# Side-chain changes at a minibinder interface with a Sodalis protein

The binder covers a surface of strands, loops and a terminal helix on an NAD(P)-binding domain-containing protein from unclassified Sodalis.

Target sequence: MSRIGILGVDALSEKIITALFLAVPDLQVFLSPGNGERAQRLARAFPCWTLDDHQAVTDEVEIIILSVAPHALADMAKQLKMRSTQTLISLVPDVSCQTLRILFRHSDCVRIKLAYGLDIDKPIVLLTNASEKTQRFCSLLGQACVMTTDAEFDFLAGIQP

Starting binder: LDGFDKKPKKEQESVLSVSEQFLKMNELKREKNPDDEEVVEVAEKKSEILKEYIKEAKKRIAQ

Predicted complex (target, then binder):
Amino acid sequence: MSRIGILGVDALSEKIITALFLAVPDLQVFLSPGNGERAQRLARAFPCWTLDDHQAVTDEVEIIILSVAPHALADMAKQLKMRSTQTLISLVPDVSCQTLRILFRHSDCVRIKLAYGLDIDKPIVLLTNASEKTQRFCSLLGQACVMTTDAEFDFLAGIQP
Amino acid sequence: LDGFDKKPKKEQESVLSVSEQFLKMNELKREKNPDDEEVVEVAEKKSEILKEYIKEAKKRIAQ
């Protein structure tokens, strides 16, 4: 659990990476290319490395955090080869676990969304049904709240403030 | 409440707790933005939906 792969470096994944490093200071993160400024900023603060492509990142890790635009998913998923032991954690809005499993041809897909409750220092982590290992990983980010279905996830994600 | 009954009681209580926090936050958002009619309308709508959701969730947990 000391190495995480990021497919898509954006404002949201940067926030997730930062929170993970606060919780696990000896973490290592591999970044996909495409956002040089954000990647350089992360690398100056944390042990983050940009690799050559999405596949290179995927090959190095067991947990993959996905944060690309929804319109880019199909093409990326088509090219990507995953091992059955890996977990895909998606930050992509409005894309169901069912769609992710079909696109990536992979069963262990989890959606997460950060939400904020009354405690501004501890976000709520909405996640779809996941293994205990994945739930413990998500708990590093905040208070985990497990949703059984994509419909339940969509409801709570949509009704948050 | 799709899937609510299938989860363990601890997870049901977590969903309820989160739902109650979301209701409070929507109420605060309305109170802090009284002049923004769009924010107020959306927050009130979400609050009403959450109140009904919470009511039903409490009923199912109590069973």
């Amino acid at each position: 659990m000391s190495r995480i792969g990021i497919l898509g470096v954006d404002a949201l994944s940067e926030k997730i990476i930062t929170a993970l490093f606060l919780a696990v200071p000896d973490l290592q993160v591999f970044l996909s290319p495409g956002n040089g400024e954000r990647a350089q900023r992360l690398a100056r603060a944390f042990p983050c490395w940009t690799l050559d492509d999405h596949q290179a990142v995927t090959d190095e890790v067991e947990i993959i955090i996905l944060s690309v635009a929804p319109h880019a998913l199909a093409d990326m998923a088509k090219q990507l080869k995953m091992r059955s032991t890996q977990t895909l954690i998606s930050l992509v809005p409005d894309v169901s676990c069912q769609t992710l499993r079909i696109l990536f041809r992979h069963s262990d897909c989890v959606r997460i969304k950060l939400a904020y409750g009354l405690d501004i220092d501890k976000p709520i982590v909405l996640l779809t049904n996941a293994s205990e290992k994945t739930q413990r990983f998500c708990s590093l980010l905040g208070q985990a709240c497990v949703m059984t279905t994509d419909a339940e996830f969509d409801f709570l994600a949509g009704i948050q403030p | 409440l799709d899937g609510f009954d299938k989860k363990p009681k601890k997870e049901q209580e977590s969903v309820l707790s989160v739902s109650e926090q979301f209701l409070k936050m929507n109420e605060l958002k309305r109170e802090k933005n009284p002049d923004d009619e769009e924010v107020v309308e959306v927050a009130e709508k979400k609050s009403e939906i959450l109140k009904e959701y919470i009511k039903e969730a409490k009923k199912r947990i109590a069973q």

The binder's first helix runs from the target's strand residues Cys145 and Ile124 toward Leu118 and Pro161, while its second covers Phe155 and Ile159 on the target helix. All structures and outcomes here are computed predictions, not laboratory results. Each trial modifies the best design so far, called the reference.

## 1. p.Val15Phe

The change p.Val15Phe is made to the binder, and predicted binding declines. Val15, in the first helix, rests against target Cys145, whereas the variant cannot be placed reliably. An aromatic ring may be too bulky beside this strand.

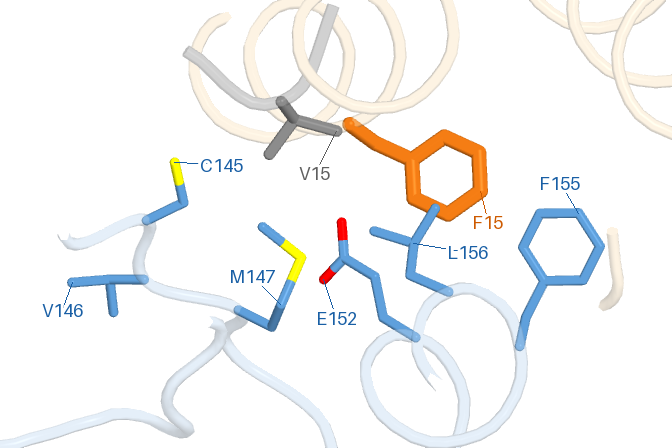
The p.Val15Phe site, with the old side chain gray, the new one orange, and target residues including Cys145 and Met147 blue. In every panel, a dashed line is a polar contact in that particular model; only those that persist from model to model count as bonds in the text.

## 2. p.Val18Ile/p.Met25Phe

This variant is predicted to bind more loosely than the reference. Binder Val18 originally meets target Ile124 and Cys145, and binder Met25 meets Gly117, Leu118 and Pro161. No dependable arrangement emerges afterward; either bulkier replacement could be responsible.

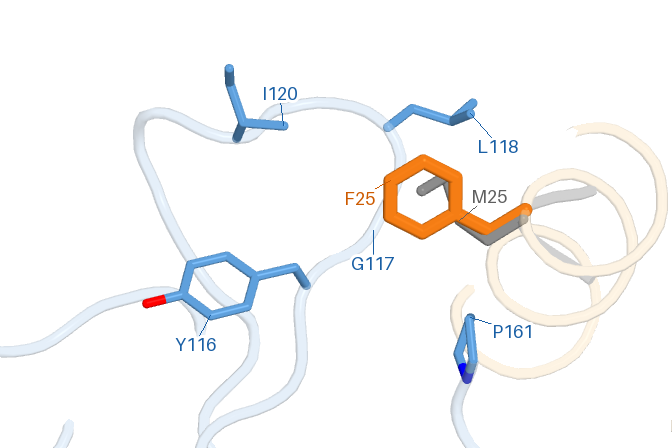
The p.Met25Phe change beside target Gly117, Leu118 and Pro161.

## 3. p.Phe22Ile/p.Ile49Leu

In predicted binding, p.Phe22Ile/p.Ile49Leu is superior to the reference, and both changes are carried forward. Binder Phe22 spans target Ala115, Leu126, Leu156, Gln160 and Pro161; the smaller isoleucine touches Ile159 and Gln160. In the second helix, Leu49 keeps target Ile159 but leaves Phe155.

Elsewhere, binder Gln21 moves its hydrogen bond from target Leu118 to Gln143, and binder Lys29 reaches Pro161. Removing the ring may let the first helix settle differently, although neither change is tested alone.

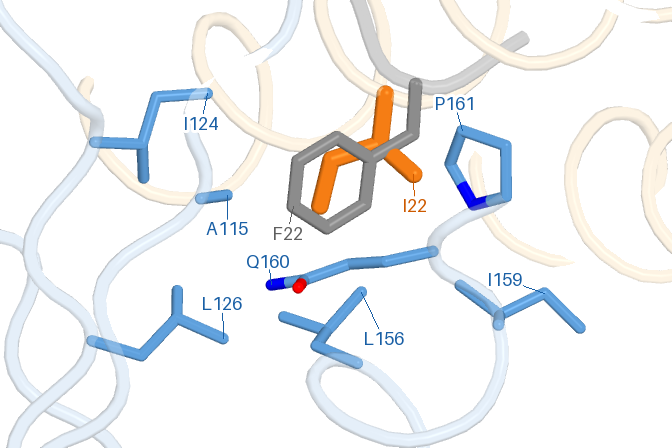
The p.Phe22Ile change among target Ala115, Leu126, Ile159 and Gln160.

## 4. p.Met25Pro/p.Asn26Tyr

Introducing p.Met25Pro/p.Asn26Tyr brings a decline in computed binding. Binder position 25 retains target Gly117 and Leu118 but loses Ile124 and Pro161. Binder Tyr26 preserves the hydrogen bond to the Ile159 backbone, yet also leaves Pro161. Proline may distort the first helix, though tyrosine could contribute.

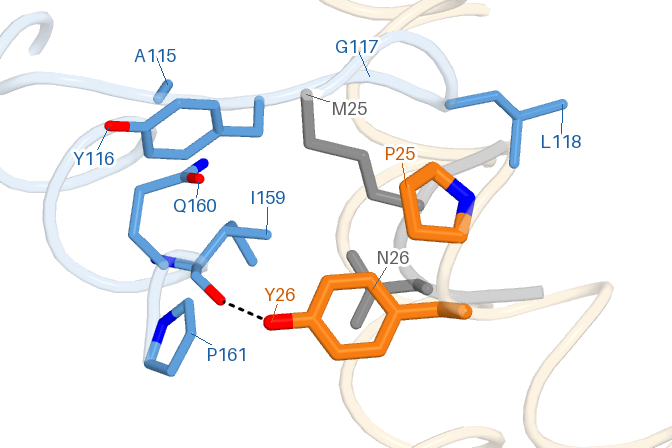
The p.Met25Pro/p.Asn26Tyr pair near target Leu118, Ile159 and Pro161.

## 5. p.Leu50Phe

The p.Leu50Phe variant is expected to bind far more loosely than the reference. Leu50, in the second helix, lies against target Ile159; with phenylalanine, the binder's placement becomes uncertain. The facing helices probably leave too little room for a rigid ring.

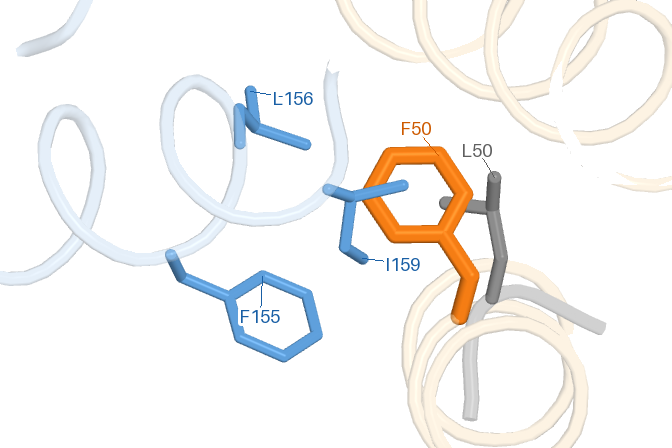
The p.Leu50Phe change opposite target Phe155, Leu156 and Ile159.

## 6. p.Tyr53Ile

In modelled binding, p.Tyr53Ile makes the design far inferior to the reference. Binder Tyr53 contacts target Phe155, and no convincing complex emerges without it. A shorter, branched side chain presumably cannot replace this aromatic pairing.

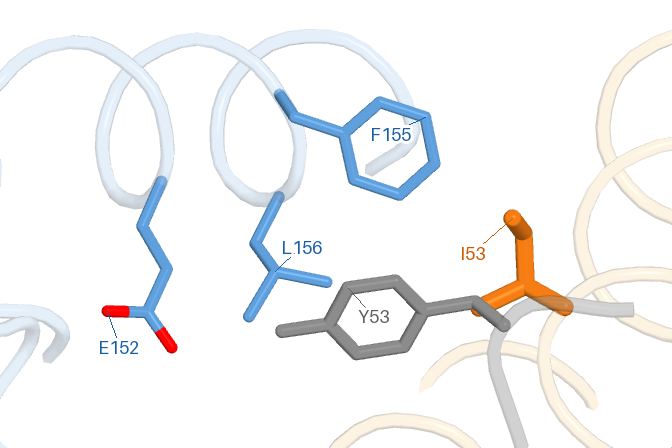
The p.Tyr53Ile change beside target Glu152, Phe155 and Leu156.

## 7. p.Ile22Thr/p.Lys46Tyr

The binder receives p.Ile22Thr/p.Lys46Tyr, and predicted binding falls steeply. Both original residues touch target Ile159, and Lys46, in the second helix, hydrogen-bonds to the target's Gln160 backbone. The variant's contacts are unresolved, but added polarity at 22 or loss of the lysine's bond could each be costly.

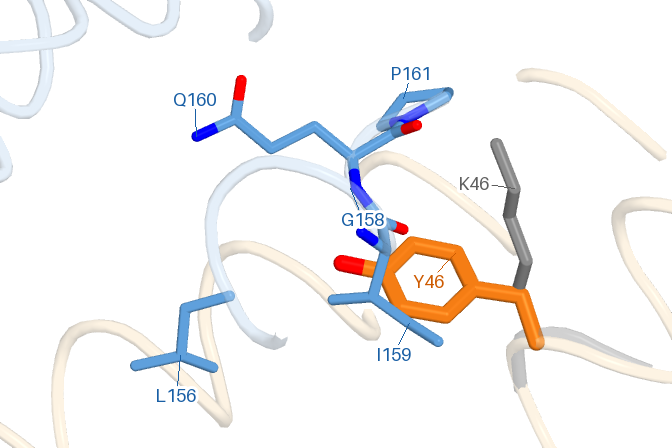
The p.Lys46Tyr change, superimposed on the earlier design's pose, near target Ile159 and Gln160.

## 8. p.Ile22Asn/p.Met25Ala

Much looser binding than the reference is predicted for p.Ile22Asn/p.Met25Ala. Binder Ile22 and Met25 together cover the target's last residues, Ile124 and the Gly117 loop. Their replacements offer less nonpolar surface, which may explain why no trustworthy binding mode appears.

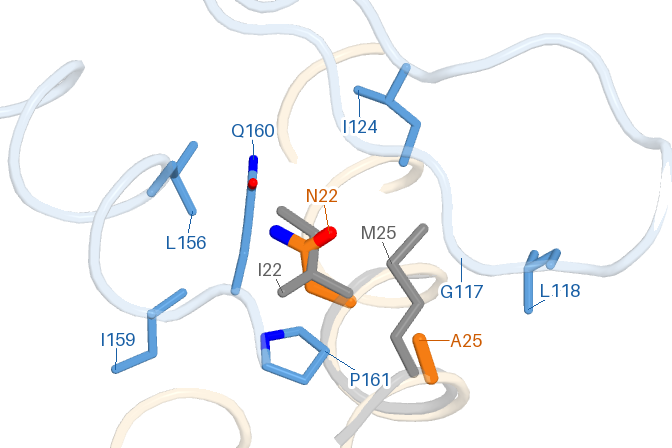
The p.Ile22Asn/p.Met25Ala pair, overlaid on the earlier design's pose, with target Leu118, Ile124 and Ile159.

## 9. p.Pro8Thr/p.Gln21Arg

In computed binding, p.Pro8Thr/p.Gln21Arg surpasses the reference, and both changes are kept. Binder loop position 8 makes no persistent target contact before or after. Binder Arg21 preserves glutamine's Ile124 contact and Gln143 hydrogen bond, gives up Leu118, and adds a bond to the target's Lys122 backbone. Binder Asp2 also gains a hydrogen bond to target Thr149.

Arginine's reach and hydrogen-bond donors plausibly suit this site, but an effect of the loop change cannot be excluded.

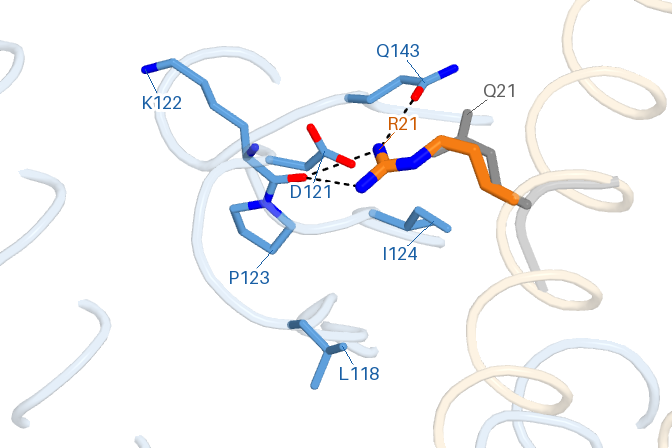
The p.Gln21Arg change among target Lys122, Ile124 and Gln143.

## 10. p.Arg21Glu/p.Leu49Pro

With p.Arg21Glu/p.Leu49Pro, the predicted outcome is a large decline in binding. Binder Glu21 still touches target Ile124 but loses the hydrogen bonds to Lys122 and Gln143, while binder Pro49 trades Ile159 for Phe155. Glutamate cannot donate to a backbone carbonyl and proline disrupts helices, so both may hurt.

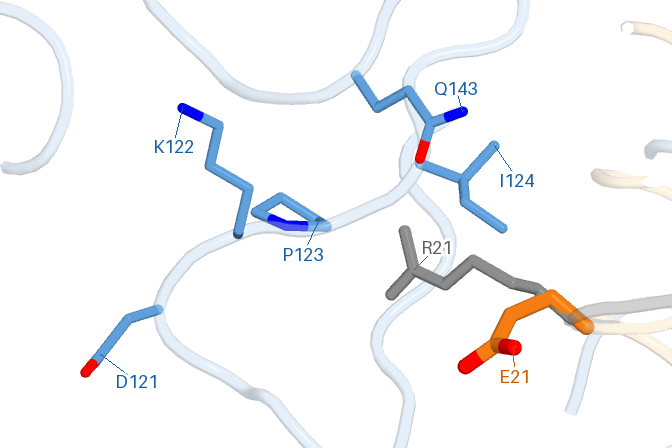
The p.Arg21Glu change near target Asp121, Lys122 and Gln143.

## 11. p.Lys29Val

The p.Lys29Val variant is predicted to bind about as well as the reference and is not adopted. Either side chain meets target Pro161 from the first helix, suggesting that this contact needs no positive charge.

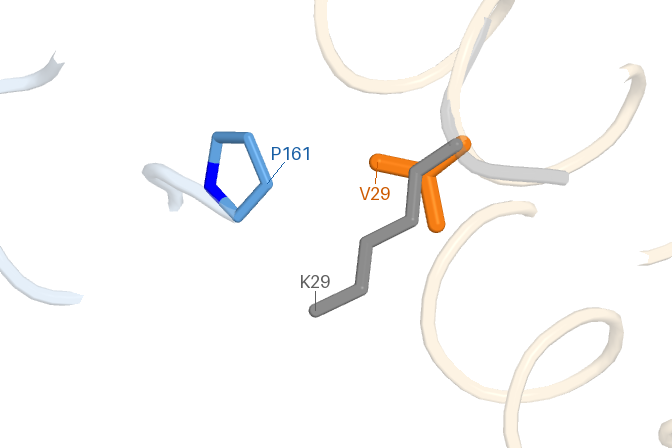
The p.Lys29Val change against target Pro161.

## 12. p.Ser19His/p.Lys29Thr

In expected binding, p.Ser19His/p.Lys29Thr leaves the design far below the reference. Binder Ser19 only grazes target Leu156, and binder Lys29 touches Pro161; the variant has no well-defined placement. Since position 29 tolerates valine, crowding by histidine seems the likelier cause, though this is unproven.

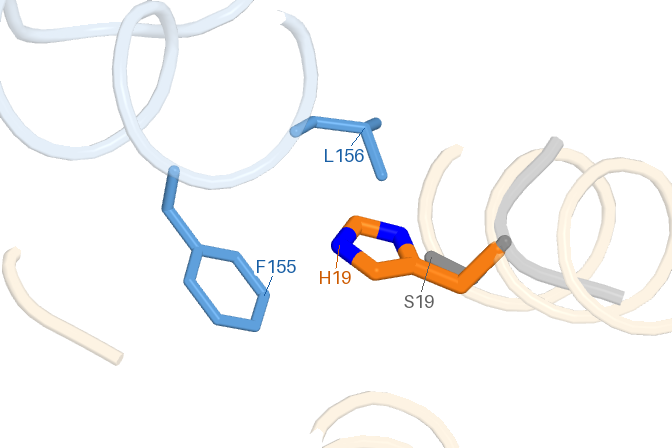
The p.Ser19His change facing target Phe155 and Leu156.

## 13. p.Lys7Ala/p.Leu49Val

The changes p.Lys7Ala/p.Leu49Val are made, and modelled binding declines. Lys7, in the binder's loop, hydrogen-bonds to target Thr148 and forms a salt bridge with Glu152; alanine merely brushes Thr148. Binder Val49 keeps Ile159 and adds Phe155. The lost polar contacts may be responsible, as may valine's weaker preference for helices.

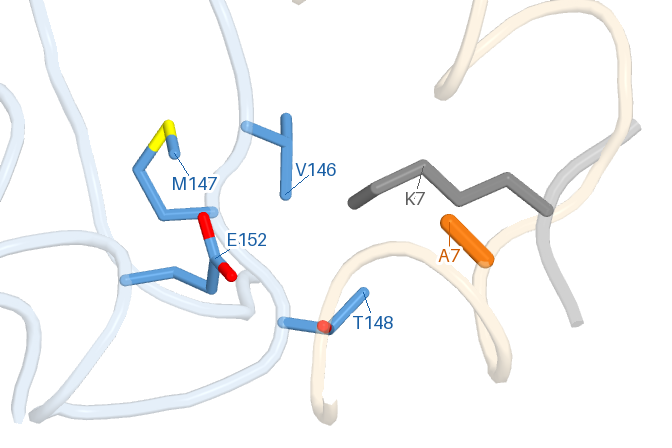
The p.Lys7Ala change near target Thr148 and Glu152.

## 14. p.Ile22Gln/p.Leu50Met

This variant is computed to bind much more weakly than the reference. Binder Ile22 and Leu50 both adjoin target Ile159, and their replacements yield no reliable complex. A polar amide at 22 or a longer chain at 50 could disturb this nonpolar patch.

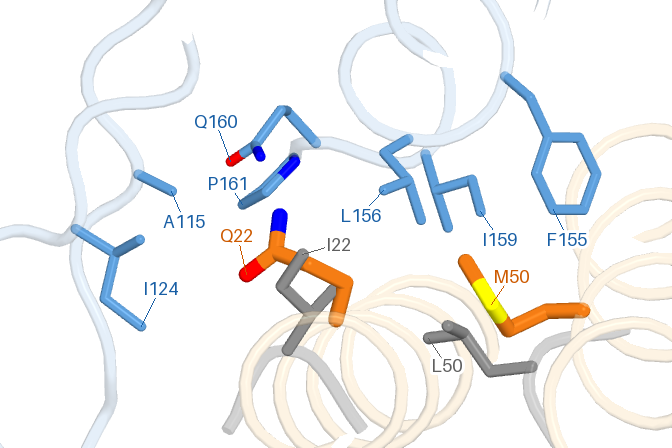
The p.Ile22Gln/p.Leu50Met pair around target Leu156, Ile159 and Gln160.

## 15. p.Ser19Leu

In predicted binding, p.Ser19Leu is markedly inferior to the reference. Leucine engages target Leu156 more fully than serine does, but binder Asp2, Val18 and Lys29 lose target Thr149, Gln143 and Pro161, respectively. The larger side chain may act as a wedge, gaining local contact while displacing the first helix.

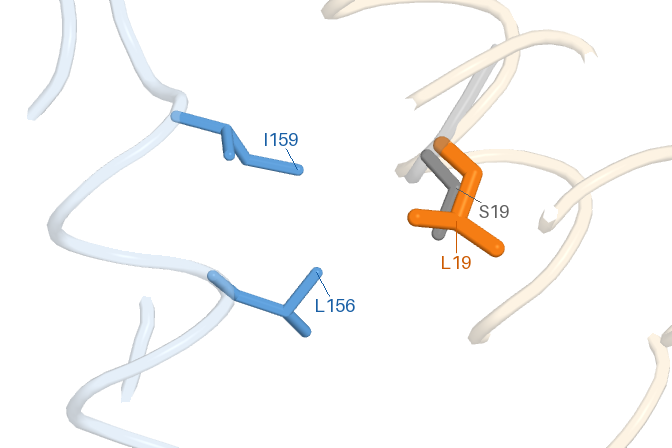
The p.Ser19Leu change beside target Leu156 and Ile159.

## 16. p.Ser14Val

The change p.Ser14Val leaves predicted binding essentially unaltered and is not retained. Binder Ser14 skims target Ala144 and Cys145, whereas valine sits against Cys145. Binder Asp2 loses its bond to target Thr149, so the effects may cancel or both be minor.

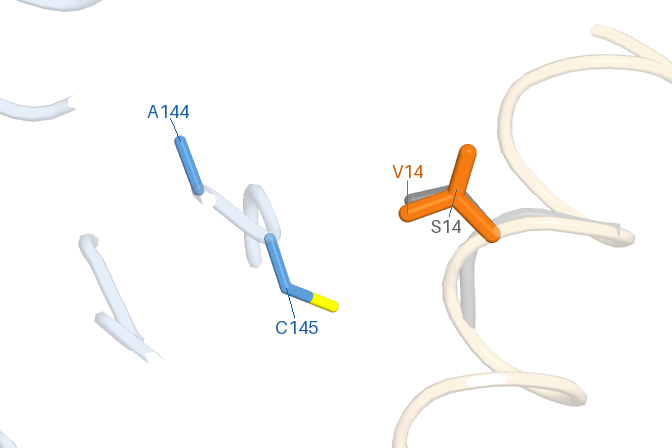
The p.Ser14Val change alongside target Ala144 and Cys145.

## 17. p.Leu50Gly

The p.Leu50Gly variant is predicted to bind more tightly than the reference and replaces it. Glycine gives up most of leucine's contact with target Ile159, so the contacts do not explain the gain. Although glycine usually destabilizes helices, removing bulk may ease the second helix's approach, consistent with the declines involving phenylalanine and methionine here.

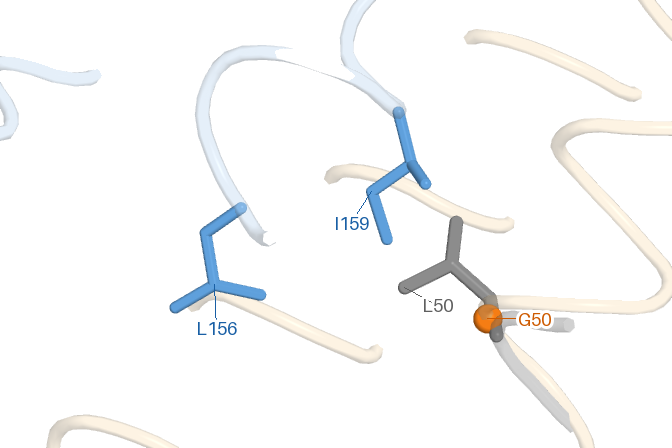
The p.Leu50Gly change opposite target Leu156 and Ile159.

## What the target wants from a binder

The best design carries p.Pro8Thr/p.Gln21Arg/p.Phe22Ile/p.Ile49Leu/p.Leu50Gly. Its predicted binding is far better than the starting binder's, and its interface is modelled with confidence.

Final binder: LDGFDKKTKKEQESVLSVSERILKMNELKREKNPDDEEVVEVAEKKSELGKEYIKEAKKRIAQ

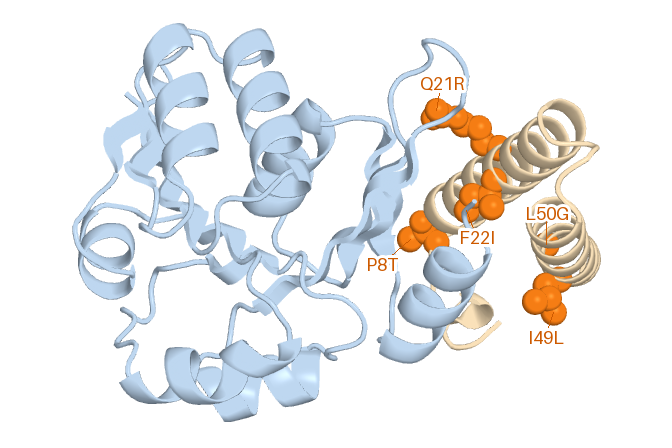
The final complex, with the target pale blue, the binder pale orange, and side chains that differ from the start as orange spheres.

The predictions favor moderately sized nonpolar side chains along the binder's first helix: Val15 and Val18 on the target strands, Ile22 against target Ile159, and Met25 between target Ile124 and Pro161. On the second helix, they favor aromatic Tyr53, alongside Leu49, over target Phe155.

Polar contacts surround this core. Binder Lys7 pairs with target Glu152, while binder Arg21, Asn26 and Lys46 hydrogen-bond to the target backbone. Apart from positions 15 and 53, these preferences rest on paired changes and remain tentative.

The predictions also favor small residues at binder positions 19 and 50, facing the target helix, and tolerate valine at 14 and 29. They disfavor added bulk at 15, 19 and 50 and, less certainly, polar residues at 22 and proline within either helix.